# Binder notes: the helical face of an Escherichia helix-turn-helix protein

## Sequences and site

The target is a helix-turn-helix domain-containing protein from Escherichia, of a family best known for binding DNA. The sequence shown may be one domain of it.

Target sequence: LNLLSIHSESLIKKKLLLENTSFSKLLLDTRMAFAIKLLKQNRPLKQVSKSCGFSSISYFVCLFRQYYNCTPCEYVKHQLSSGK

Starting binder: MSEEELEEIILRLIRRLIRIAKLAIKRGPADVREDYEEGLREARDQLEAFPDSEEVRELIREIEELLEELANQ

Computed backbone of the complex, before any changes:
């Protein structure tokens, strides 16, 4: 019926919007955690970027900086200093 | 967390995305369906960075079919 049909479509739209937003956020969180793990293994930056699914090292560095407030290189330097 | 554990988490996210994208194609409004194209392309790009396996190839094939369906309306 029209009312039940309209209500179902609204719920489906709401679910679809939430799932898409959740995927993008969770993928970003997971990619950035993966980046840290690979950097701790002393992997070359080009390899880290590729393994995280980025075709551009520049974009990876930009996104990493936005996420962690430091570049991958700065992260590695800080890690060595923190390790005493 | 191991590299294998991180990969498995991502595979679960991608499998979930594929399931919900099928719902979006069947029942979603046009503007919501279009938003899933970007997520599907991100998922495909991520899968191409994984070691080659039968599961990875099948997931890529599923995503490419969904993207083709979205492009054809």
């Amino acid at each position: 019926l029209n009312l039940l049909s309209i209500h179902s479509e609204s719920l489906i739209k709401k679910k679809l919007l939430l799932e898409n937003t959740s995927f993008s956020k969770l993928l970003l969180d997971t990619r950035m955690a993966f980046a840290i793990k690979l950097l701790k293994q002393n992997r070359p930056l080009k390899q880290v970027s590729k393994s995280c699914g980025f075709s551009s090292i520049s974009y990876f560095v930009c996104l990493f900086r936005q996420y962690y407030n430091c570049t991958p290189c700065e992260y590695v330097k800080h890690q060595l200093s923190s390790g005493k | 967390m191991s590299e294998e554990e991180l990969e498995e988490i991502i595979l679960r996210l991608i499998r979930r995305l594929i399931r919900i994208a099928k719902l979006a194609i069947k029942r979603g409004p046009a503007d919501v369906r279009e938003d899933y194209e970007e997520g599907l392309r991100e998922a495909r790009d991520q899968l191409e960075a994984f070691p080659d396996s039968e599961e990875v190839r099948e997931l890529i094939r599923e995503i490419e079919e969904l993207l083709e369906e979205l492009a054809n309306q």

Everything below, structures and effects alike, is what a structure prediction model expects rather than something measured, and real binding may differ.

The site is mostly helical. Its greasy part is formed by target residues Leu16, Leu17, Phe23, Leu26, Leu27 and Phe34, with Thr30 among them. Charged and polar target residues surround it: Lys13, Lys15, Glu19, Asn20, Arg31 and Lys37. A loop at Gly53 to Ser55 closes one side. The binder is a small helical protein that meets this surface with its first two helices and the loop between them. Each candidate below is compared with the baseline, the best design so far.

## Thr30, Lys13 and the Phe23 patch

The first candidate carries Ile10→Thr. Ile10 sits on the binder's first helix and rests against target Leu27 and Thr30. The replacement is predicted to weaken binding severely, and the baseline stays as it was. The model finds no dependable placement for the new binder. A likely reason is that threonine is smaller and more polar than isoleucine, so it offers less to Leu27.

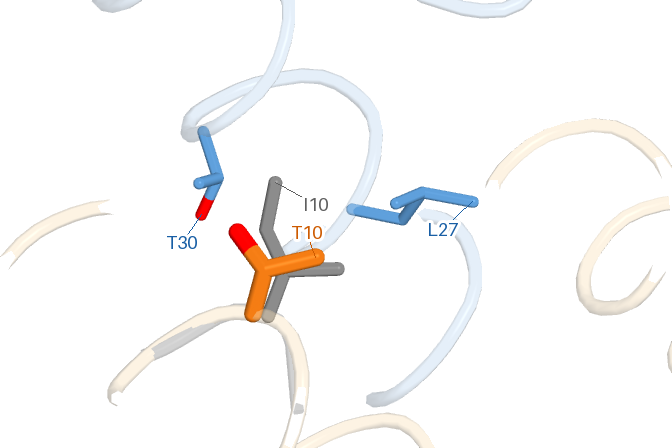
Ile10→Thr on the binder, laid onto the earlier pose, with target Leu27 and Thr30; old side chain gray, new one orange, target residues blue. In every panel, a dashed line is a polar contact in that particular model; the text counts only contacts that most of the models share.

Next comes Pro29→Glu, in the loop between the binder's two contacting helices, where Pro29 lies against target Lys13. This single replacement is predicted to impair binding severely, so proline is kept. Again the model commits to no placement. Charge alone would favor glutamate beside a lysine, so the loss of proline's rigidity in the loop may matter more.

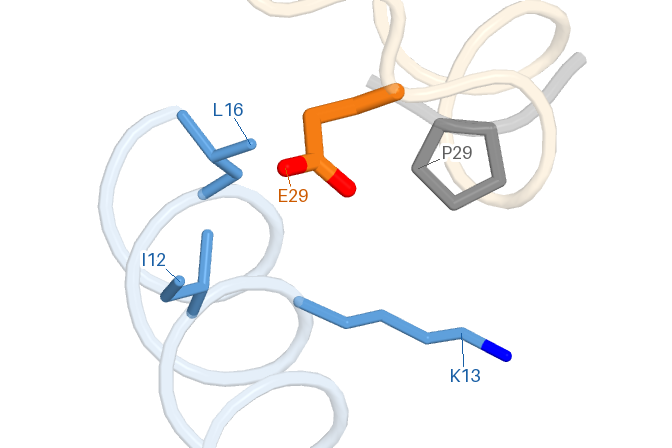
Pro29→Glu on the binder, with target Ile12, Lys13 and Leu16.

Another candidate combines Leu13→Ser, Leu17→Lys and Gly39→Pro. Leu13 covers target Phe23 and Leu26, and Leu17 also covers Phe23; Gly39, on the second helix, only grazes Phe23. Together the three are predicted to weaken binding by a large margin, and none is kept. No trustworthy pose emerges. Two greasy side chains become polar or charged and a proline enters a helix, which it tends to disrupt; the contributions can't be separated.

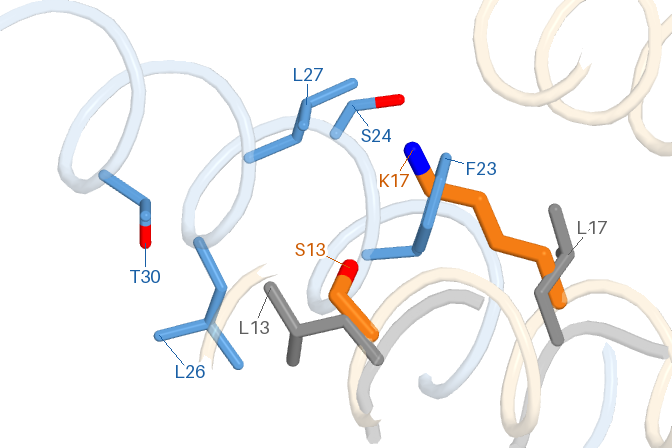
Leu13→Ser and Leu17→Lys on the binder, laid onto the earlier pose, with target Phe23, Ser24, Leu26, Leu27 and Thr30.

The same two leucines change again in a candidate with Leu13→Ala, Leu17→Ala and Arg27→Lys. In the baseline, Arg27 touches target Ile12 near the end of the first helix, while the leucines hold Phe23 and Leu26. Binding is predicted to be far weaker, and the baseline is unchanged. The model can't place this binder with confidence either. Alanine is nonpolar but much smaller than leucine, so lost greasy surface is a plausible cause, though Arg27→Lys may share the blame.

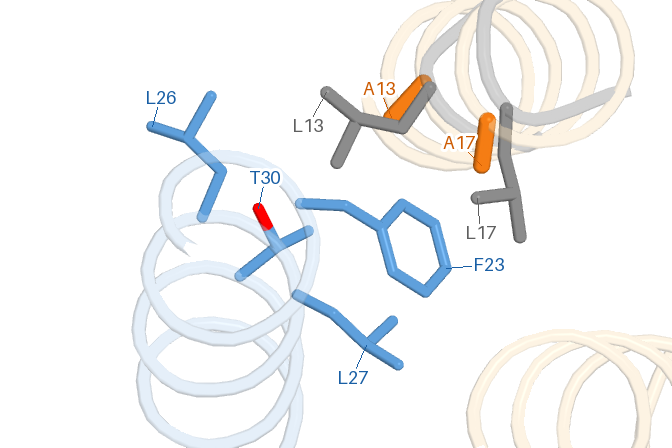
Leu13→Ala and Leu17→Ala on the binder, laid onto the earlier pose, with target Phe23, Leu26, Leu27 and Thr30.

## From Leu16 to Phe34

Ala24→Val tests a small residue on the binder's first helix that sits directly against target Leu16. Predicted binding drops sharply with this one replacement, and alanine stays. The pose is no longer reliable. Valine is just as greasy as alanine but bulkier, which suggests there is little spare room here.

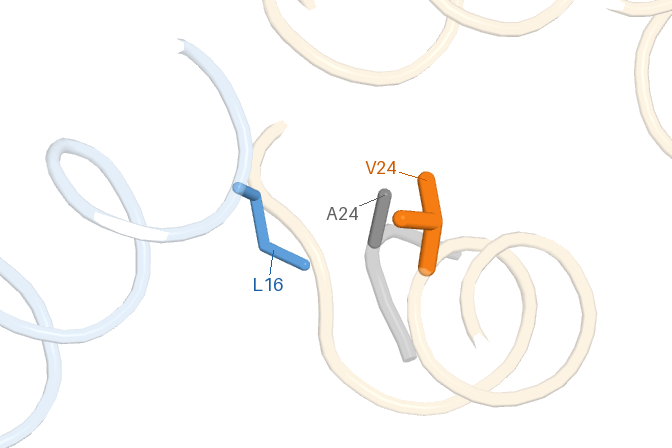
Ala24→Val on the binder, with target Leu16.

One candidate brings together Ile20→His, Arg27→Phe and Gln46→Gly. Ile20 rests on target Glu19, Arg27 on target Ile12, and Gln46, on the second helix, hydrogen-bonds to target Arg31. The set is predicted to impair binding severely and is dropped. With no dependable pose, the new contacts can't be read. Glycine has no side chain to replace glutamine's hydrogen bond, which may contribute, but the three effects are not isolated.

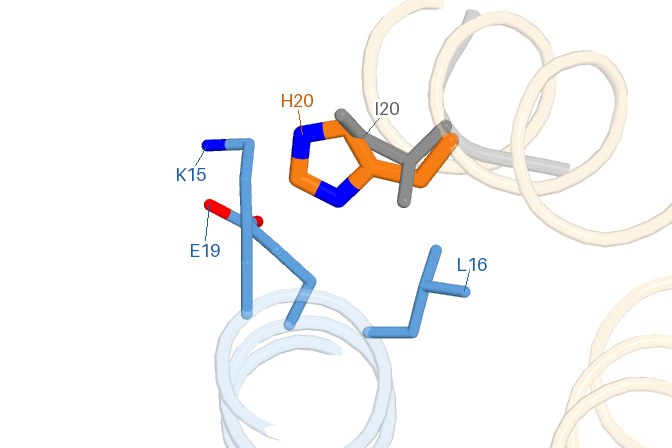
Ile20→His on the binder, laid onto the earlier pose, with target Lys15, Leu16 and Glu19.

Leu6→Met is a replacement near the start of the first helix, where Leu6 covers target Thr30 and Phe34. It is predicted to strengthen binding, and Met6 joins the baseline. Methionine touches the same two target residues, while binder Glu3 gives up its salt bridge with target Arg43. The gain may come from methionine's flexible, still greasy side chain settling well against Phe34.

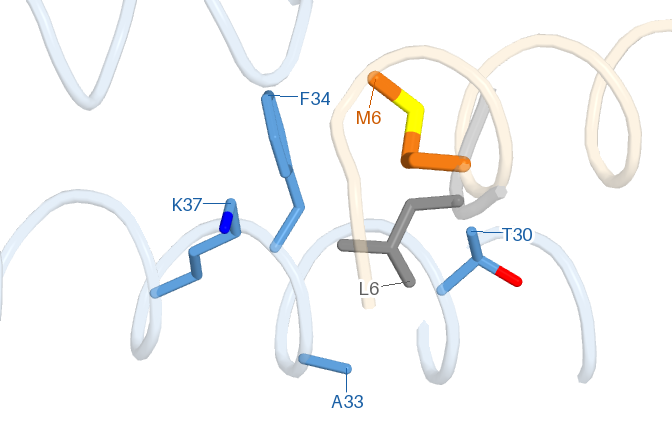
Leu6→Met on the binder, with target Thr30, Ala33, Phe34 and Lys37.

Gln46→Glu now stands alone, so the residue that hydrogen-bonds to target Arg31 gains a negative charge. This is predicted to weaken binding severely, and Gln46 remains. The model gives no firm pose. Since an acid beside an arginine should normally be welcome, simple charge pairing does not explain the result, and the contacts offer no other answer.

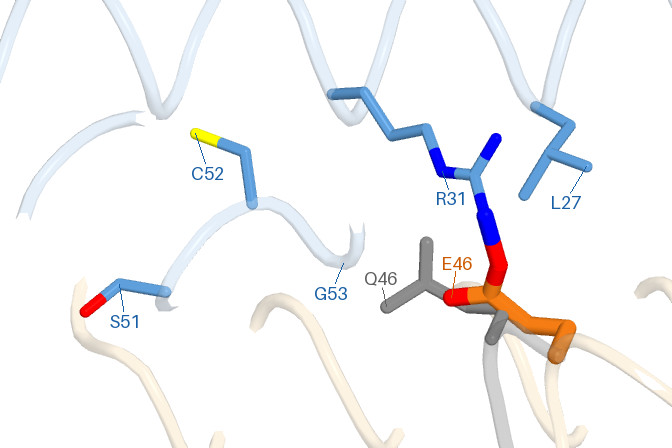
Gln46→Glu on the binder, with target Leu27, Arg31, Ser51, Cys52 and Gly53.

Leu13→Ile swaps one greasy residue for another of the same size against target Phe23 and Leu26. Even so, it is predicted to impair binding by a wide margin, and leucine stays. Isoleucine keeps both contacts, and Glu3 regains its salt bridge with Arg43, but Ile10 loses Leu27 and Ile14 loses Phe23. The difference in side chain shape probably disturbs the neighbors' packing.

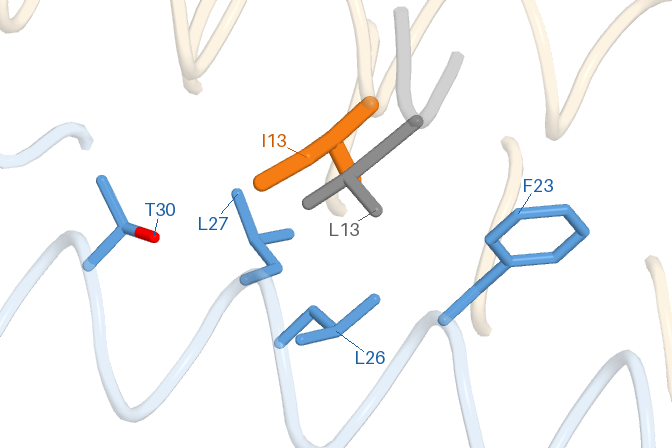
Leu13→Ile on the binder, with target Phe23, Leu26, Leu27 and Thr30.

## Both helices and the connecting loop

Arg27→Glu, Val32→Asp and Ala43→Phe come together in one candidate. Arg27 touches target Ile12; Val32, early in the second helix, covers target Lys13, Leu16 and Leu17; Ala43 scarcely meets Phe23. The combination is predicted to weaken binding greatly, and the baseline stands. The binder takes up a different pose in which Glu27 and Asp32 have no lasting target contact, while Phe43 reaches Leu27 and Thr30. Placing a charged aspartate where valine met leucines is a likely contributor, not a proven one.

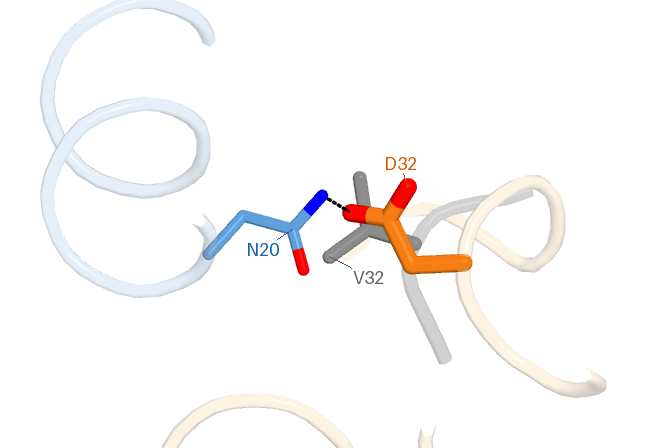
Val32→Asp on the binder, with the old binder laid onto the new pose, and target Asn20.

Glu3→Ser sits near the start of the first helix, where Glu3 lies against target Phe34. On its own it is predicted to weaken binding, plainly but not drastically, so Glu3 is kept. Serine still touches Phe34. It is shorter and uncharged, which may cost some favorable interaction, but the listed contacts do not account for the drop.

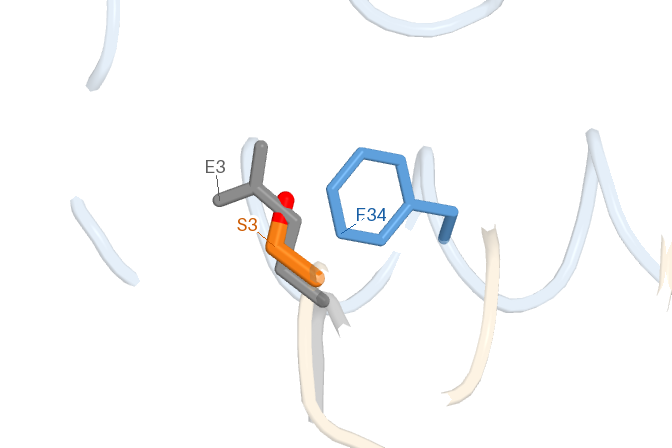
Glu3→Ser on the binder, with target Phe34.

A further candidate joins Pro29→Asp, Asp35→Glu and Gln46→Glu. Pro29 contacts target Lys13, the backbone of Asp35 hydrogen-bonds to target Asn20, and Gln46 hydrogen-bonds to Arg31. The trio is predicted to impair binding severely and is not adopted. No reliable placement results. Gln46→Glu was already harmful alone in the model, so it may be enough to explain this; what the other two add is unknown.

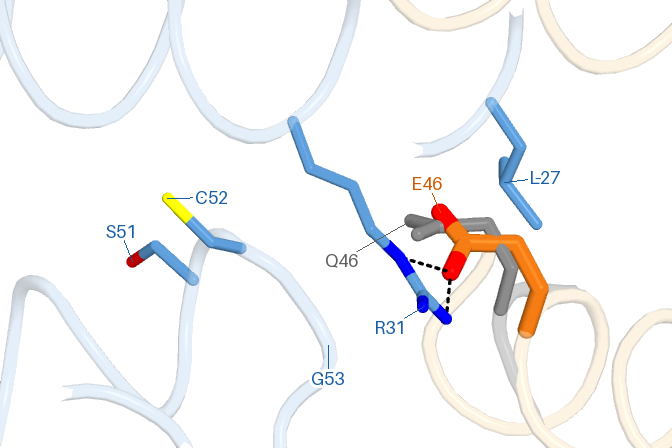
Gln46→Glu on the binder, with target Leu27, Arg31, Ser51, Cys52 and Gly53.

Arg16→Asp, Leu17→Met and Gln46→Met are tried as a set. Arg16 forms a salt bridge with target Glu19, despite lying near the like-charged Lys15; Leu17 covers Phe23, and Gln46 hydrogen-bonds to Arg31. Predicted binding falls steeply, and the baseline keeps all three original residues. The pose is uncertain. Aspartate would put a negative charge near Glu19, and methionine lacks glutamine's hydrogen-bonding amide; either could contribute.

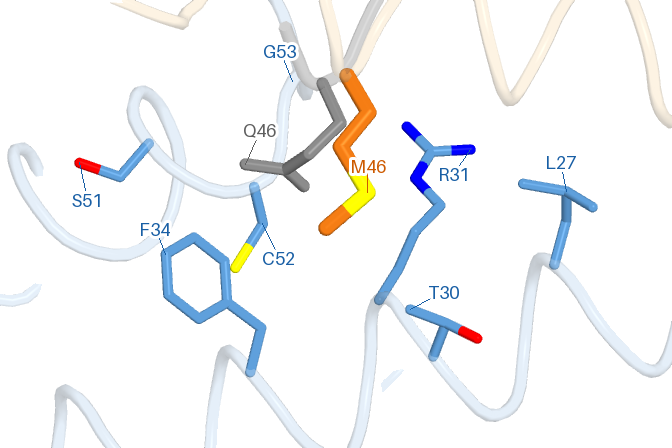
Gln46→Met on the binder, with target Leu27, Thr30, Arg31, Phe34, Ser51, Cys52 and Gly53.

## Asn20, Leu27 and the Gly53 loop

This candidate has Ile20→Met, Asp35→Arg and Ala49→Lys. Ile20 rests on target Glu19, Asp35 offers only its backbone to Asn20, and Ala49, farther along the second helix, lightly touches Lys50 and Gly53. As a group they are predicted to improve binding, and all three enter the baseline. Met20 keeps Glu19, Arg35 adds contact with Leu17 while its backbone still bonds to Asn20, and Lys49 reaches Gly53 and Ser55. Longer side chains covering more of the target may be the reason, but no single replacement can be credited.

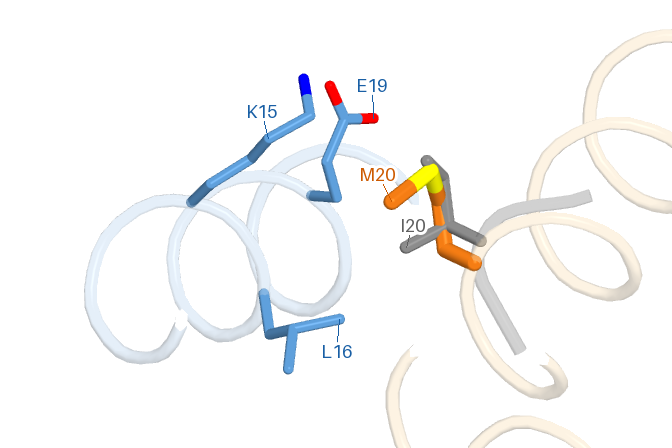
Ile20→Met on the binder, with target Lys15, Leu16 and Glu19.

Gly39→Ser, Glu42→Leu and Glu48→Arg follow, all on the second helix. Gly39 barely meets target Phe23, Glu42 lies on Leu27 and forms a salt bridge with Arg31, and Glu48 has no steady target contact. The set is predicted to strengthen binding, and the baseline takes all three. Ser39 hydrogen-bonds to Asn20 and rests on Phe23; Leu42 keeps Leu27 but gives up the salt bridge; Arg48 still touches nothing steadily. Lys49 also gains a hydrogen bond to the backbone of Gly53. A greasy leucine suits Leu27, a probable but unisolated benefit.

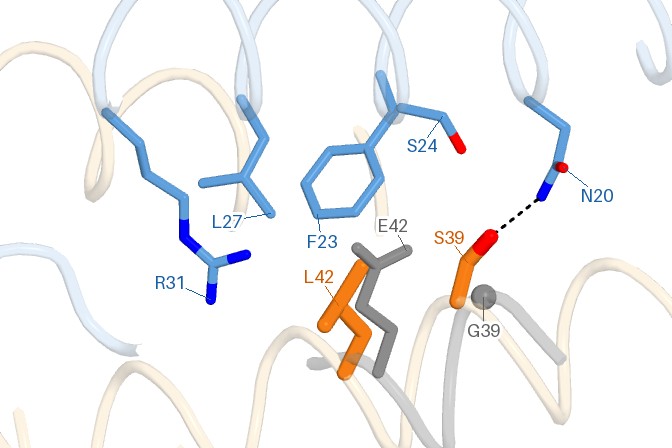
Glu42→Leu and Gly39→Ser on the binder, with target Asn20, Phe23, Ser24, Leu27 and Arg31.

Leu17→Tyr, Pro29→Glu and Arg35→His make up another candidate. Leu17 covers target Phe23, Pro29 meets Lys13, and Arg35 touches Leu17 and holds Asn20 through its backbone. Binding is predicted to become much weaker, and nothing is carried forward. The pose shifts: Tyr17 still meets Phe23, but Glu29 has no steady contact and His35 only brushes Ser22. Arg16 also loses its salt bridge with Glu19. Pro29→Glu, harmful alone earlier, may account for much of this.

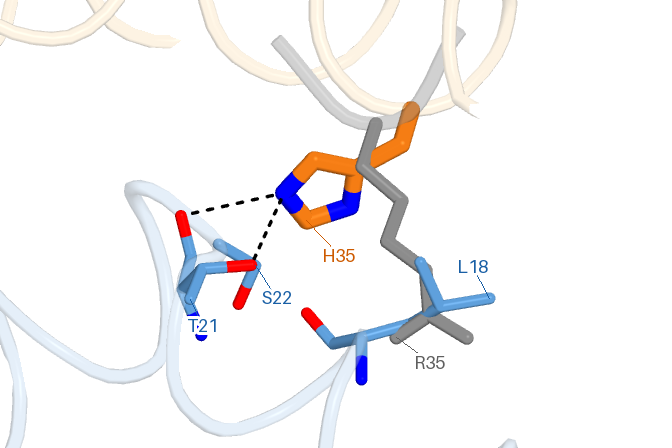
Arg35→His on the binder, with the old binder laid onto the new pose, and target Leu18, Thr21 and Ser22.

Ser2→Pro, Arg35→Glu and Phe50→Met are combined next. Ser2, in the leading loop, grazes target Phe34 and Lys37; Arg35 has the contacts just described; Phe50 has none that last. The group is predicted to weaken binding to a plain degree, and the baseline is retained. Pro2 rests on Lys37, but Met1 loses both Phe34 and its backbone hydrogen bond to Lys37, and Glu35 only skims Asn20. These losses fit the result without showing which replacement matters most.

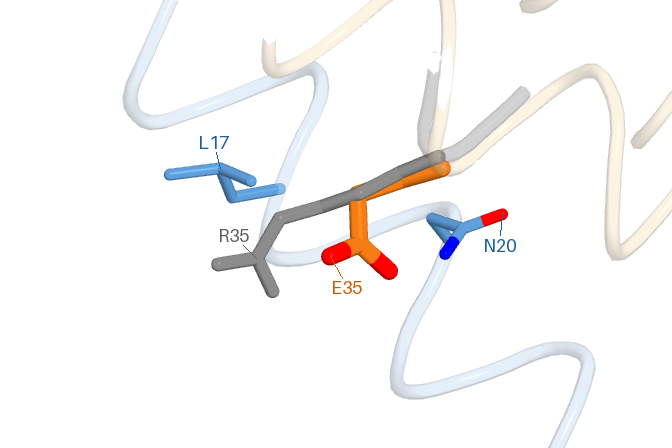
Arg35→Glu on the binder, with target Leu17 and Asn20.

## Glu19 and Phe23

Arg16→Lys changes one positive residue for another at the salt bridge with target Glu19. It is predicted to leave binding essentially unchanged, and the baseline keeps arginine. Lys16 retains the salt bridge, while Met6 loses its contact with Thr30. The preserved positive charge is the likely reason so little changes.

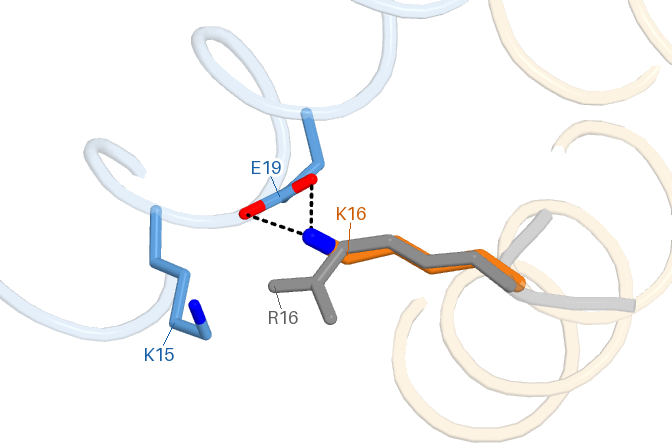
Arg16→Lys on the binder, with target Lys15 and Glu19.

Ala43→Phe appears here by itself. Ala43 is a small second-helix residue that barely meets target Phe23. The replacement is predicted to impair binding severely, so alanine stays. Phe43 gains Phe23 and Leu27, but Leu13 and Ile14 lose Phe23, and Arg35 loses its backbone hydrogen bond to Asn20. The large ring seems to take space that better-placed neighbors were using.

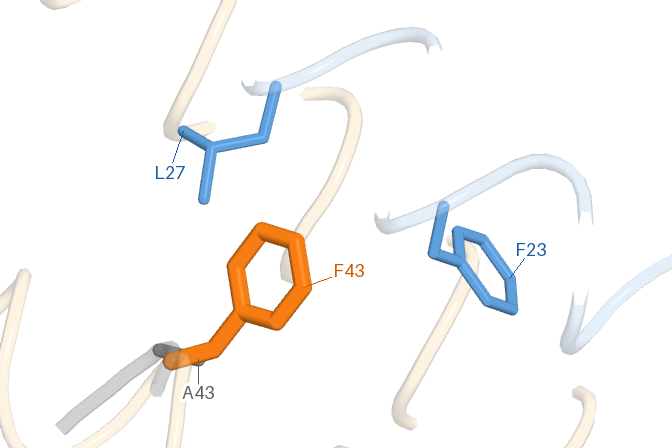
Ala43→Phe on the binder, with target Phe23 and Leu27.

## The final design and what this target wants

The best design is the baseline with Met6, Met20, Arg35, Ser39, Leu42, Arg48 and Lys49. It is predicted to bind far better than the starting binder.

Final binder: MSEEEMEEIILRLIRRLIRMAKLAIKRGPADVRERYEESLRLARDQLRKFPDSEEVRELIREIEELLEELANQ

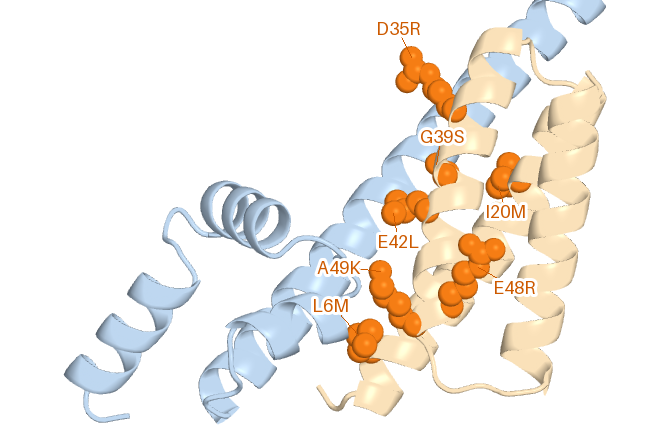
The whole final complex, with the target pale blue, the binder pale orange and the side chains that differ from the start as orange spheres.

The predictions favor a greasy first helix of closely specified shape. Ile10 and Leu13 carry the contact with target Phe23, Leu26, Leu27 and Thr30: a polar residue at 10, or even isoleucine at 13, is costly. Leu17 appears to belong to the same core, but its replacements came only in groups. Position 6 favors methionine over leucine against Phe34. Small residues are needed at 24 and 43, where added bulk hurts even when it brings new contacts.

Around this core, the predictions favor a positive charge at 16 facing Glu19, with arginine and lysine about equal, and glutamate rather than serine at 3. Pro29 and Gln46 are best left alone. Glutamate at either is harmful, although the nearby target residues are positive, so matching charges is not a sufficient guide.

On the second helix, arginine at 35, serine at 39, leucine at 42 and lysine at 49 belong to favored groups; their separate worth is untested. Across the whole surface, the predictions advise keeping the greasy core intact, adding reach at its edges, and judging a new contact by what its neighbors lose.